Shaping a nanobody to an MmyB-like regulator

The surface this nanobody covers is mostly helical, with small and hydrophobic side chains lying among charged ones. It belongs to a Microbacteriaceae protein containing an MmyB-like transcription regulator ligand-binding domain.

Target sequence: MHDDEHRRDQRADLREMLDSWEGIPAFLRDKHLDIVAANGLARALSPAFNEGVNLARFAFIDAAVDRDDPNYPRAAGHVAAMLRESLDLHHEDDPFRDIVGELSAKSRDFATAWAEERPADNSGSVPFVTPVGRMQLNFQQLIVPGGSGDVLMVFRPADHSAQVALTRLAEVAAGASEA

Starting nanobody: QVQLQESGGGLVMTGGSLRLSCAVSGRISRLLEMAWFRQAPGKEREFVSGMHVFQDKTYSADSVKDRFTISRDKTKNTVYLQMNSLKPEDTAVYYCAAFKGLTYDGNFPPSNVDYWGQGTQVTVSS

The two are predicted to dock like this:
């Protein structure tokens, strides 16, 4: 009871913090890889980061994903590794069983990535294709204290070109909101 | 790494029952499927029963389908084989097996096994 109430308060505080950040794409995901909160810039980077989306279901079964993209196997591998690490760190529950069971039944890519046993990376570099162009961003995973399994994902530009593109994306996202 | 340890084998009379256990050490998240195989003297190792670790899906060879049941204890890293109505032809060494990936459509080829246990002897006497 009190742990659930504390987690809700903590998430509300983090959501307000994320929403106050204008130049830093960030989102919060839980231990099952559900997006719990995301700021506007994160949502502008990818539909994968919309609240309520499950990152693993998005990566492995969502129809919008281009699985012929040369970067897909590496990106999918990172998502499978994040899910496995979370399952290793937390009690196996019905949502974990449902996700792993569903993905293994519906996606050969998932079963392959799972069997490769790639370790999860807390930081790395990923390309994004956005309305303002391509950009390379460095991510960092930050564990939220308290044992909930919530993780804050933060992105920074990998180079000057990415900084320029990210600034443009922020302007477009803000302009669309005002229109 | 994953290690598998079988127990519960022994001597039993025709019509009797045994329950085999397979304790899994290491991270269960490395495995998608588990199975039991058996090998009688002079024969090749054959599939007995298998399951998906994270779903309630099980498979059994036709020769044991109504008599043997594979199951998993969610609170322990343990897989069981309940063997009922045992027959002398069930006499064999029984092996626990684990797969990192899927076997598809209930096909559990021994060549795809990633980890084998050491085996436990089951002897069914007349």
């Amino acid at each position: 009871m009190h742990d659930d109430e504390h987690r809700r308060d903590q998430r509300a505080d983090l959501r307000e913090m994320l929403d106050s950040w204008e130049g830093i794409p960030a989102f919060l995901r839980d231990k099952h890889l559900d997006i719990v909160a995301a700021n506007g810039l994160a949502r502008a980077l990818s539909p994968a980061f919309n609240e309520g989306v499950n990152l693993a279901r998005f990566a492995f079964i969502d129809a919008a994903v281009d699985r012929d993209d040369p970067n897909y196997p590496r990106a999918a591998g990172h998502v499978a590794a994040m899910l496995r690490e979370s399952l290793d760190l937390h009690h196996e529950d019905d949502p974990f069983r449902d996700i792993v069971g569903e993905l293994s039944a519906k996606s050969r890519d998932f079963a392959t990535a799972w069997a490769e046993e790639r370790p999860a990376d807390n930081s790395g570099s990923v390309p994004f294709v956005t309305p303002v162009g391509r950009m390379q961003l460095n991510f960092q995973q930050l564990i939220v204290p308290g044992g909930s399994g919530d993780v804050l994902m933060v992105f920074r530009p990998a180079d000057h070109s990415a900084q320029v593109a990210l600034t443009r994306l922020a302007e477009v996202a803000a302009g669309a909101s005002e229109a | 790494q994953v290690q598998l340890q079988e127990s519960g084998g022994g001597l039993v009379m025709t019509g009797g029952s045994l329950r085999l256990s397979c304790a899994v050490s290491g991270r269960i998240s490395r495995l998608l499927e588990m199975a039991w195989f058996r090998q009688a003297p002079g024969k090749e190792r054959e599939f007995v029963s298998g399951m998906h670790v994270f779903q309630d899906k099980t498979y059994s060879a036709d020769s044991v389908k109504d008599r043997f049941t594979i199951s998993r204890d969610k609170t322990k890293n343990t897989v069981y084989l309940q063997m009922n109505s045992l027959k002398p032809e069930d006499t064999a060494v029984y092996y626990c097996a684990a797969f990192k990936g899927l076997t598809y459509d209930g096909n559990f080829p021994p060549s795809n096994v990633d980890y084998w246990g050491q085996g436990t002897q089951v002897t069914v006497s007349s």

Every structure and outcome here comes from a computer model of the interface, not from measurement. Numbering runs sequentially along each chain rather than by an antibody scheme. Each trial makes swaps in the nanobody, whose binding loops are CDR1, CDR2 and CDR3, and is compared with the best design so far.

What follows from swapping His52 to Arg in CDR2, with Tyr104 to Trp and Pro109 to Tyr in CDR3?

Prediction: The set is neutral, so the starting design stays. His52 hydrogen bonds to target Ser104, whereas Arg only grazes target Ala105. Trp keeps the tyrosine's contact with target Arg108 and also reaches Ala105, while position 109 remains off the interface. Gains and losses may cancel.

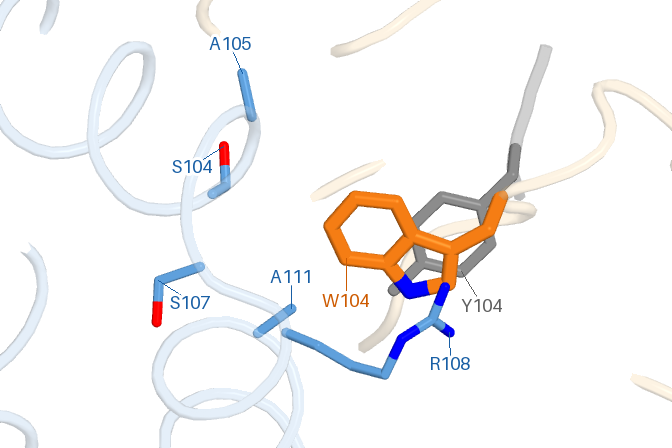
Tyr104 to Trp near target Ala105 and Arg108, with the old side chain gray, the new one orange and target residues blue. Dashes in these pictures mark polar contacts in a single prediction; the discussion ignores those that don't recur across predictions.

How does the complex respond to Arg27 to Asp in CDR1?

Prediction: Computed binding drops sharply. Arg27 lies against target Asp88 and forms a salt bridge with it. The model cannot place the variant reliably, plausibly because a short acid now faces another acid.

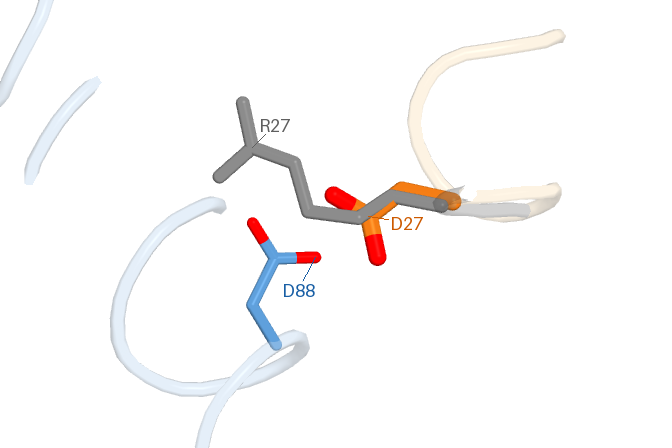
Arg27 to Asp, overlaid on the earlier pose, with target Asp88.

What about Ser29 to Gly in CDR1, with Gly101 to Ile and Leu102 to Phe in CDR3?

Prediction: Binding is weaker in the model, and the pose uncertain. Ser29 touches target Leu87 and hydrogen bonds to Asp88 and, through backbone, Trp114. Binder Gly101 skims target Ala115, and Leu102 rests on target Ser104. Removing the hydroxyl or crowding CDR3 could each be responsible.

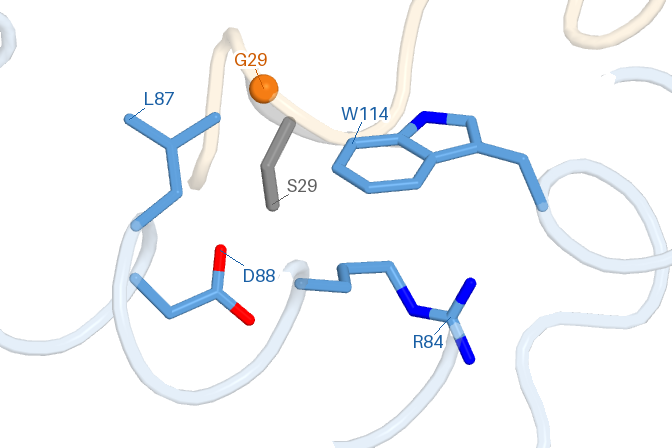
Ser29 to Gly near target Leu87, Asp88 and Trp114.

Within CDR3, what comes of Thr103 to Asn, Tyr104 to Met and Pro109 to Tyr?

Prediction: Computed binding is about unchanged, and the starting design remains. Met gives up the tyrosine's contact with target Arg108, while the other two positions stay clear of the target. That aromatic contact seems dispensable.

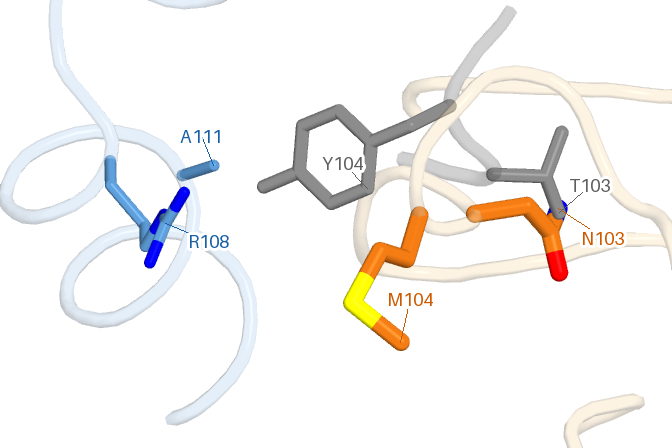
Tyr104 to Met and Thr103 to Asn, with target Arg108 and Ala111.

How does the design fare with Ser29 to His, Gly101 to Val and Leu102 to Phe?

Prediction: It is less likely to bind, by the model, which finds no dependable pose. All three side chains grow, facing target Leu87, Ala115 and Ser104 respectively. Crowding is possible, but the swaps cannot be judged separately.

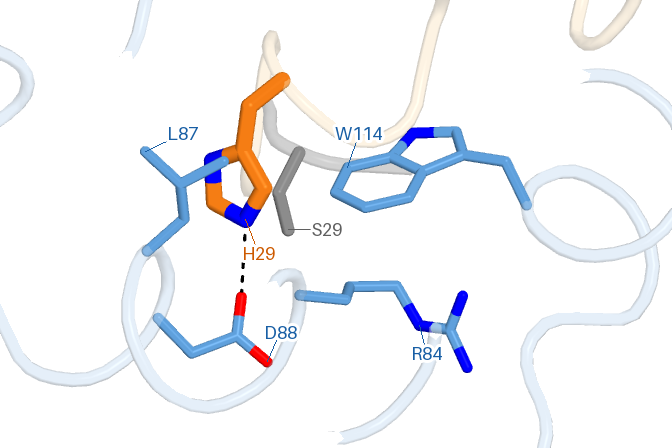
Ser29 to His near target Leu87, Asp88 and Trp114.

What happens when His52 to Arg is joined by Leu102 to Gln and Tyr104 to Ser?

Prediction: Computed binding goes up, making this the best design so far. Gln102 still rests on target Ser104 and adds a hydrogen bond to its backbone, which a leucine side chain cannot make. Positions 52 and 104 of the binder lose their contacts, and its Gln55 shifts a hydrogen bond from target Gly101 to Ser104. Gln102 is a plausible contributor, though this trial does not isolate it.

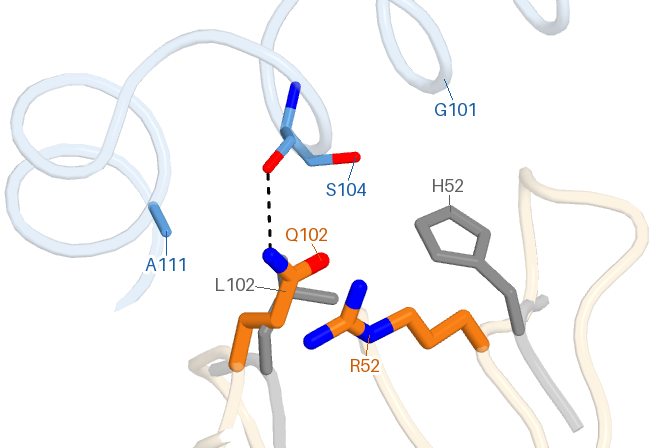
Leu102 to Gln and His52 to Arg near target Gly101, Ser104 and Ala111.

What is the effect of Arg27 to Lys and Leu32 to Arg in CDR1, plus Gly101 to Met?

Prediction: The swaps strongly destabilize the modelled complex, leaving its pose unresolved. Lys keeps the charge facing target Asp88 but may not reproduce arginine's hydrogen bonding. Leu32 nestles against target Ala111 and Trp114, a nonpolar spot probably ill suited to a charge. Met adds bulk where glycine just brushes target Ala111 and Ala115.

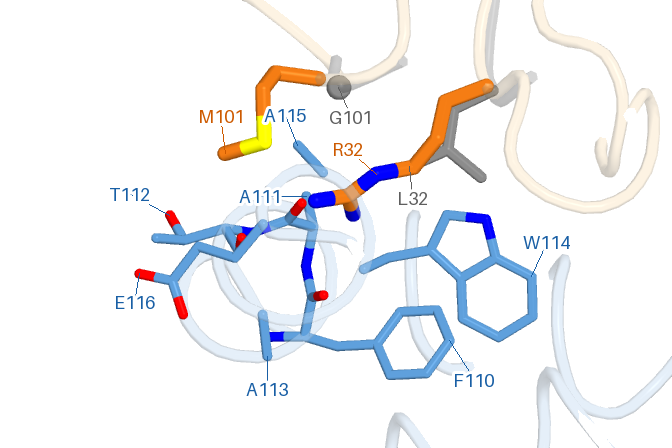
Leu32 to Arg and Gly101 to Met, overlaid on the earlier pose, near target Ala111, Trp114 and Ala115.

Where do Ser29 to Thr and Glu33 to Gln in CDR1, with Thr103 to Asn, lead?

Prediction: Computed binding is stronger, and all three swaps carry forward. Ser29 by now touches only target Leu87, while Thr, with its extra methyl, also reaches Glu92 and makes a backbone hydrogen bond to Trp114. Positions 33 and 103 hold no lasting contact. Elsewhere, Leu32 gains contact with target Ser104, Gln55 returns to target Gly101, and Lys100 loses its salt bridge to target Glu117. No single swap can take the credit.

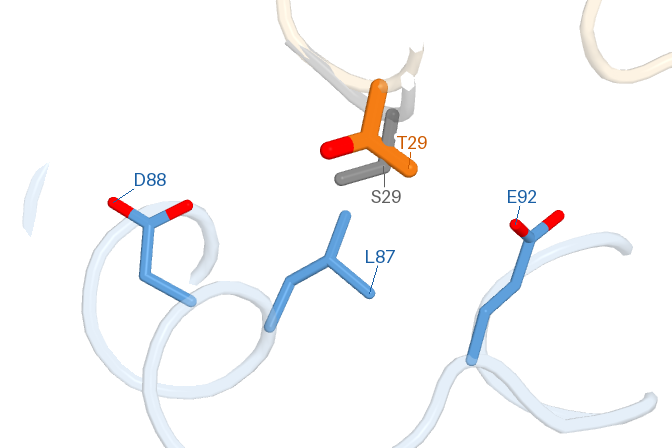
Ser29 to Thr near target Leu87, Asp88 and Glu92.

What if the only swap is Gln102 to Leu, restoring the original residue?

Prediction: It is deleterious, so Gln stays. Leu still touches target Ser104 but loses the hydrogen bond to its backbone. With this swap isolated, the polar amide appears to earn its place.

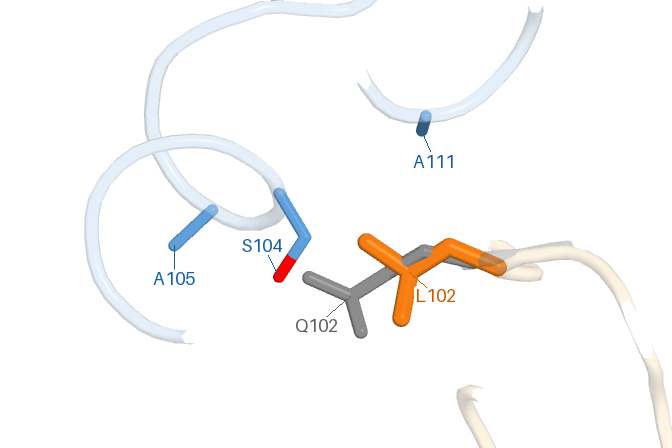
Gln102 to Leu near target Ser104, Ala105 and Ala111.

How do Arg30 to Ile and Leu32 to Phe in CDR1 combine with Asp56 to Glu in CDR2?

Prediction: Computed binding falls steeply, with no trustworthy pose. Ile cannot keep Arg30's current salt bridge to target Asp88. Phe may be too large for leucine's seat against target Ser104, Ala111 and Trp114, and Glu lengthens the acid that pairs with target Arg97.

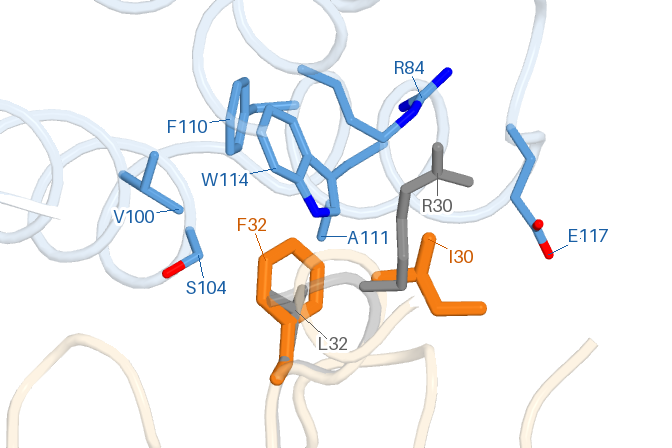
Leu32 to Phe and Arg30 to Ile, with target Ser104, Ala111, Trp114 and Glu117.

What do Arg30 to Lys, Leu32 to Glu and Asp56 to Gln do?

Prediction: This variant is far less likely to bind, by the model, and its placement is unclear. Lys preserves the positive charge near target Asp88, but Glu brings a negative one against Ala111 and Trp114, and neutral Gln cannot form the salt bridge to Arg97. Either of those last changes could be costly.

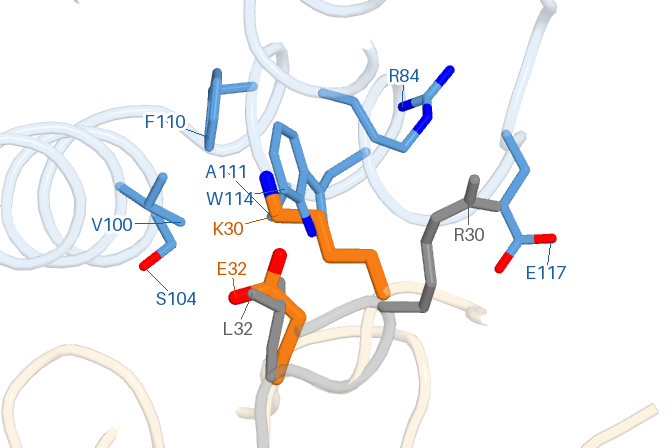
Leu32 to Glu and Arg30 to Lys, overlaid on the earlier pose, with target Ala111, Trp114 and Glu117.

What does Leu31 to Phe do by itself in CDR1?

Prediction: It stabilizes the modelled complex and joins the best design so far. Leu has no lasting target contact, and Phe only brushes target Trp114, too little to explain the gain. The ring may instead settle the loop: Arg30 trades its salt bridge to target Asp88 for a backbone hydrogen bond to Trp114, and Lys100 regains its bridge to target Glu117.

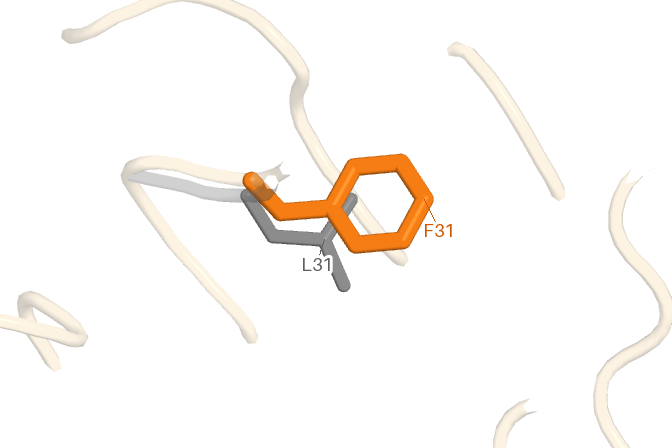
Leu31 to Phe, with no target residue near enough to draw.

What results from the reversions Thr29 to Ser, Arg52 to His and Gln102 to Leu?

Prediction: Computed binding goes down. Ser keeps threonine's contacts with target Leu87 and Trp114, and His loses only a faint touch on Ala105. Leu forfeits glutamine's hydrogen bonding to target Ser104, consistent with its earlier solo trial. Gln55 picks up a bond to that serine, but Arg30 loses its bond to target Trp114.

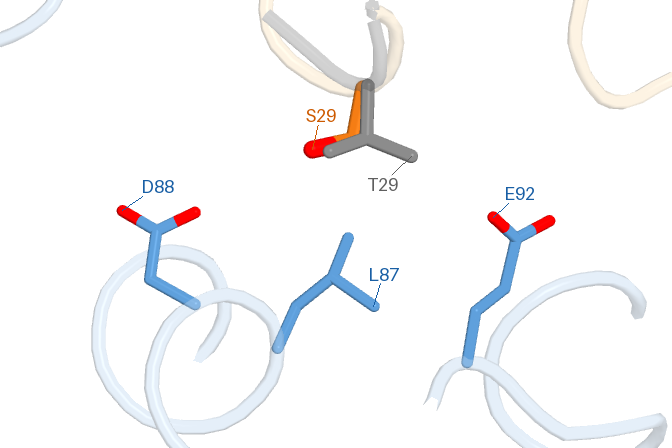
Thr29 to Ser near target Leu87, Asp88 and Glu92.

What about one swap in each loop: Leu32 to Phe, Val53 to Gln and Lys100 to Trp?

Prediction: The set is strongly deleterious, and the model cannot settle on a pose. Phe again enlarges the side chain against target Trp114. Gln might disturb Val53's backbone hydrogen bond to target Arg97, and Trp removes the charge with which Lys100 pairs with target Glu117.

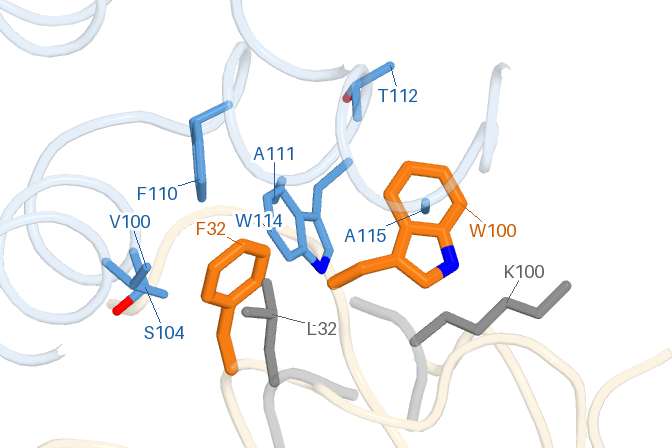
Leu32 to Phe and Lys100 to Trp near target Ala111, Trp114 and Ala115.

How does the interface take Leu32 to Ile alone?

Prediction: Computed binding is much weaker. Ile still meets target Ser104 and Trp114 but loses Ala111. Gln102 no longer lies snugly against that serine, although Lys100 gains a hydrogen bond to the backbone of target Ala115. Ile matches leucine in size and hydrophobicity but branches nearer the backbone, so shape probably matters here.

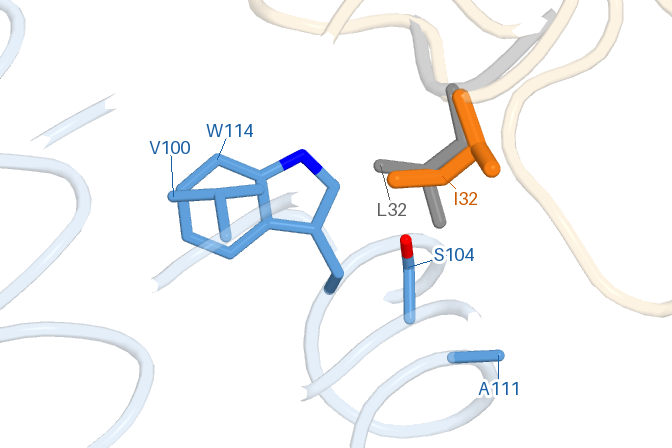
Leu32 to Ile near target Val100, Ser104, Ala111 and Trp114.

The best design overall carries Ser29 to Thr, Leu31 to Phe, Glu33 to Gln, His52 to Arg, Leu102 to Gln, Thr103 to Asn and Tyr104 to Ser. Its predicted binding is much stronger than the starting design's, and the model is confident of its interface.

Final nanobody: QVQLQESGGGLVMTGGSLRLSCAVSGRITRFLQMAWFRQAPGKEREFVSGMRVFQDKTYSADSVKDRFTISRDKTKNTVYLQMNSLKPEDTAVYYCAAFKGQNSDGNFPPSNVDYWGQGTQVTVSS

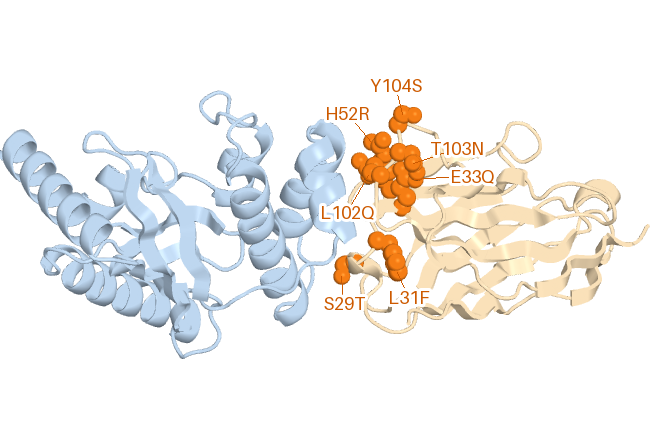
The final complex, with the target pale blue, the binder pale orange and side chains that differ from the start as orange spheres.

What does this target want from a binder? Single swaps give the clearest guidance: the predictions favor Arg27 against target Asp88, Leu32 against target Ala111 and Trp114, Gln102 hydrogen bonding to target Ser104, and the aromatic Phe31, which probably acts indirectly.

With less direct evidence, they favor a small Thr29 beside target Leu87 and complementary charges: Arg30 and Lys100 for target Glu117, Asp56 for target Arg97, and framework Arg72 for target Glu92. The binder's Phe54 covers target Leu87 and Val100, and its Gln55 bonds to the backbone of target Gly101, though neither is varied here.

The predictions argue against an acid at binder position 27, leucine at 102 and even isoleucine at 32. Charged or aromatic residues at 32 and bulk at 101 also look unfavorable, though they appear only alongside other swaps.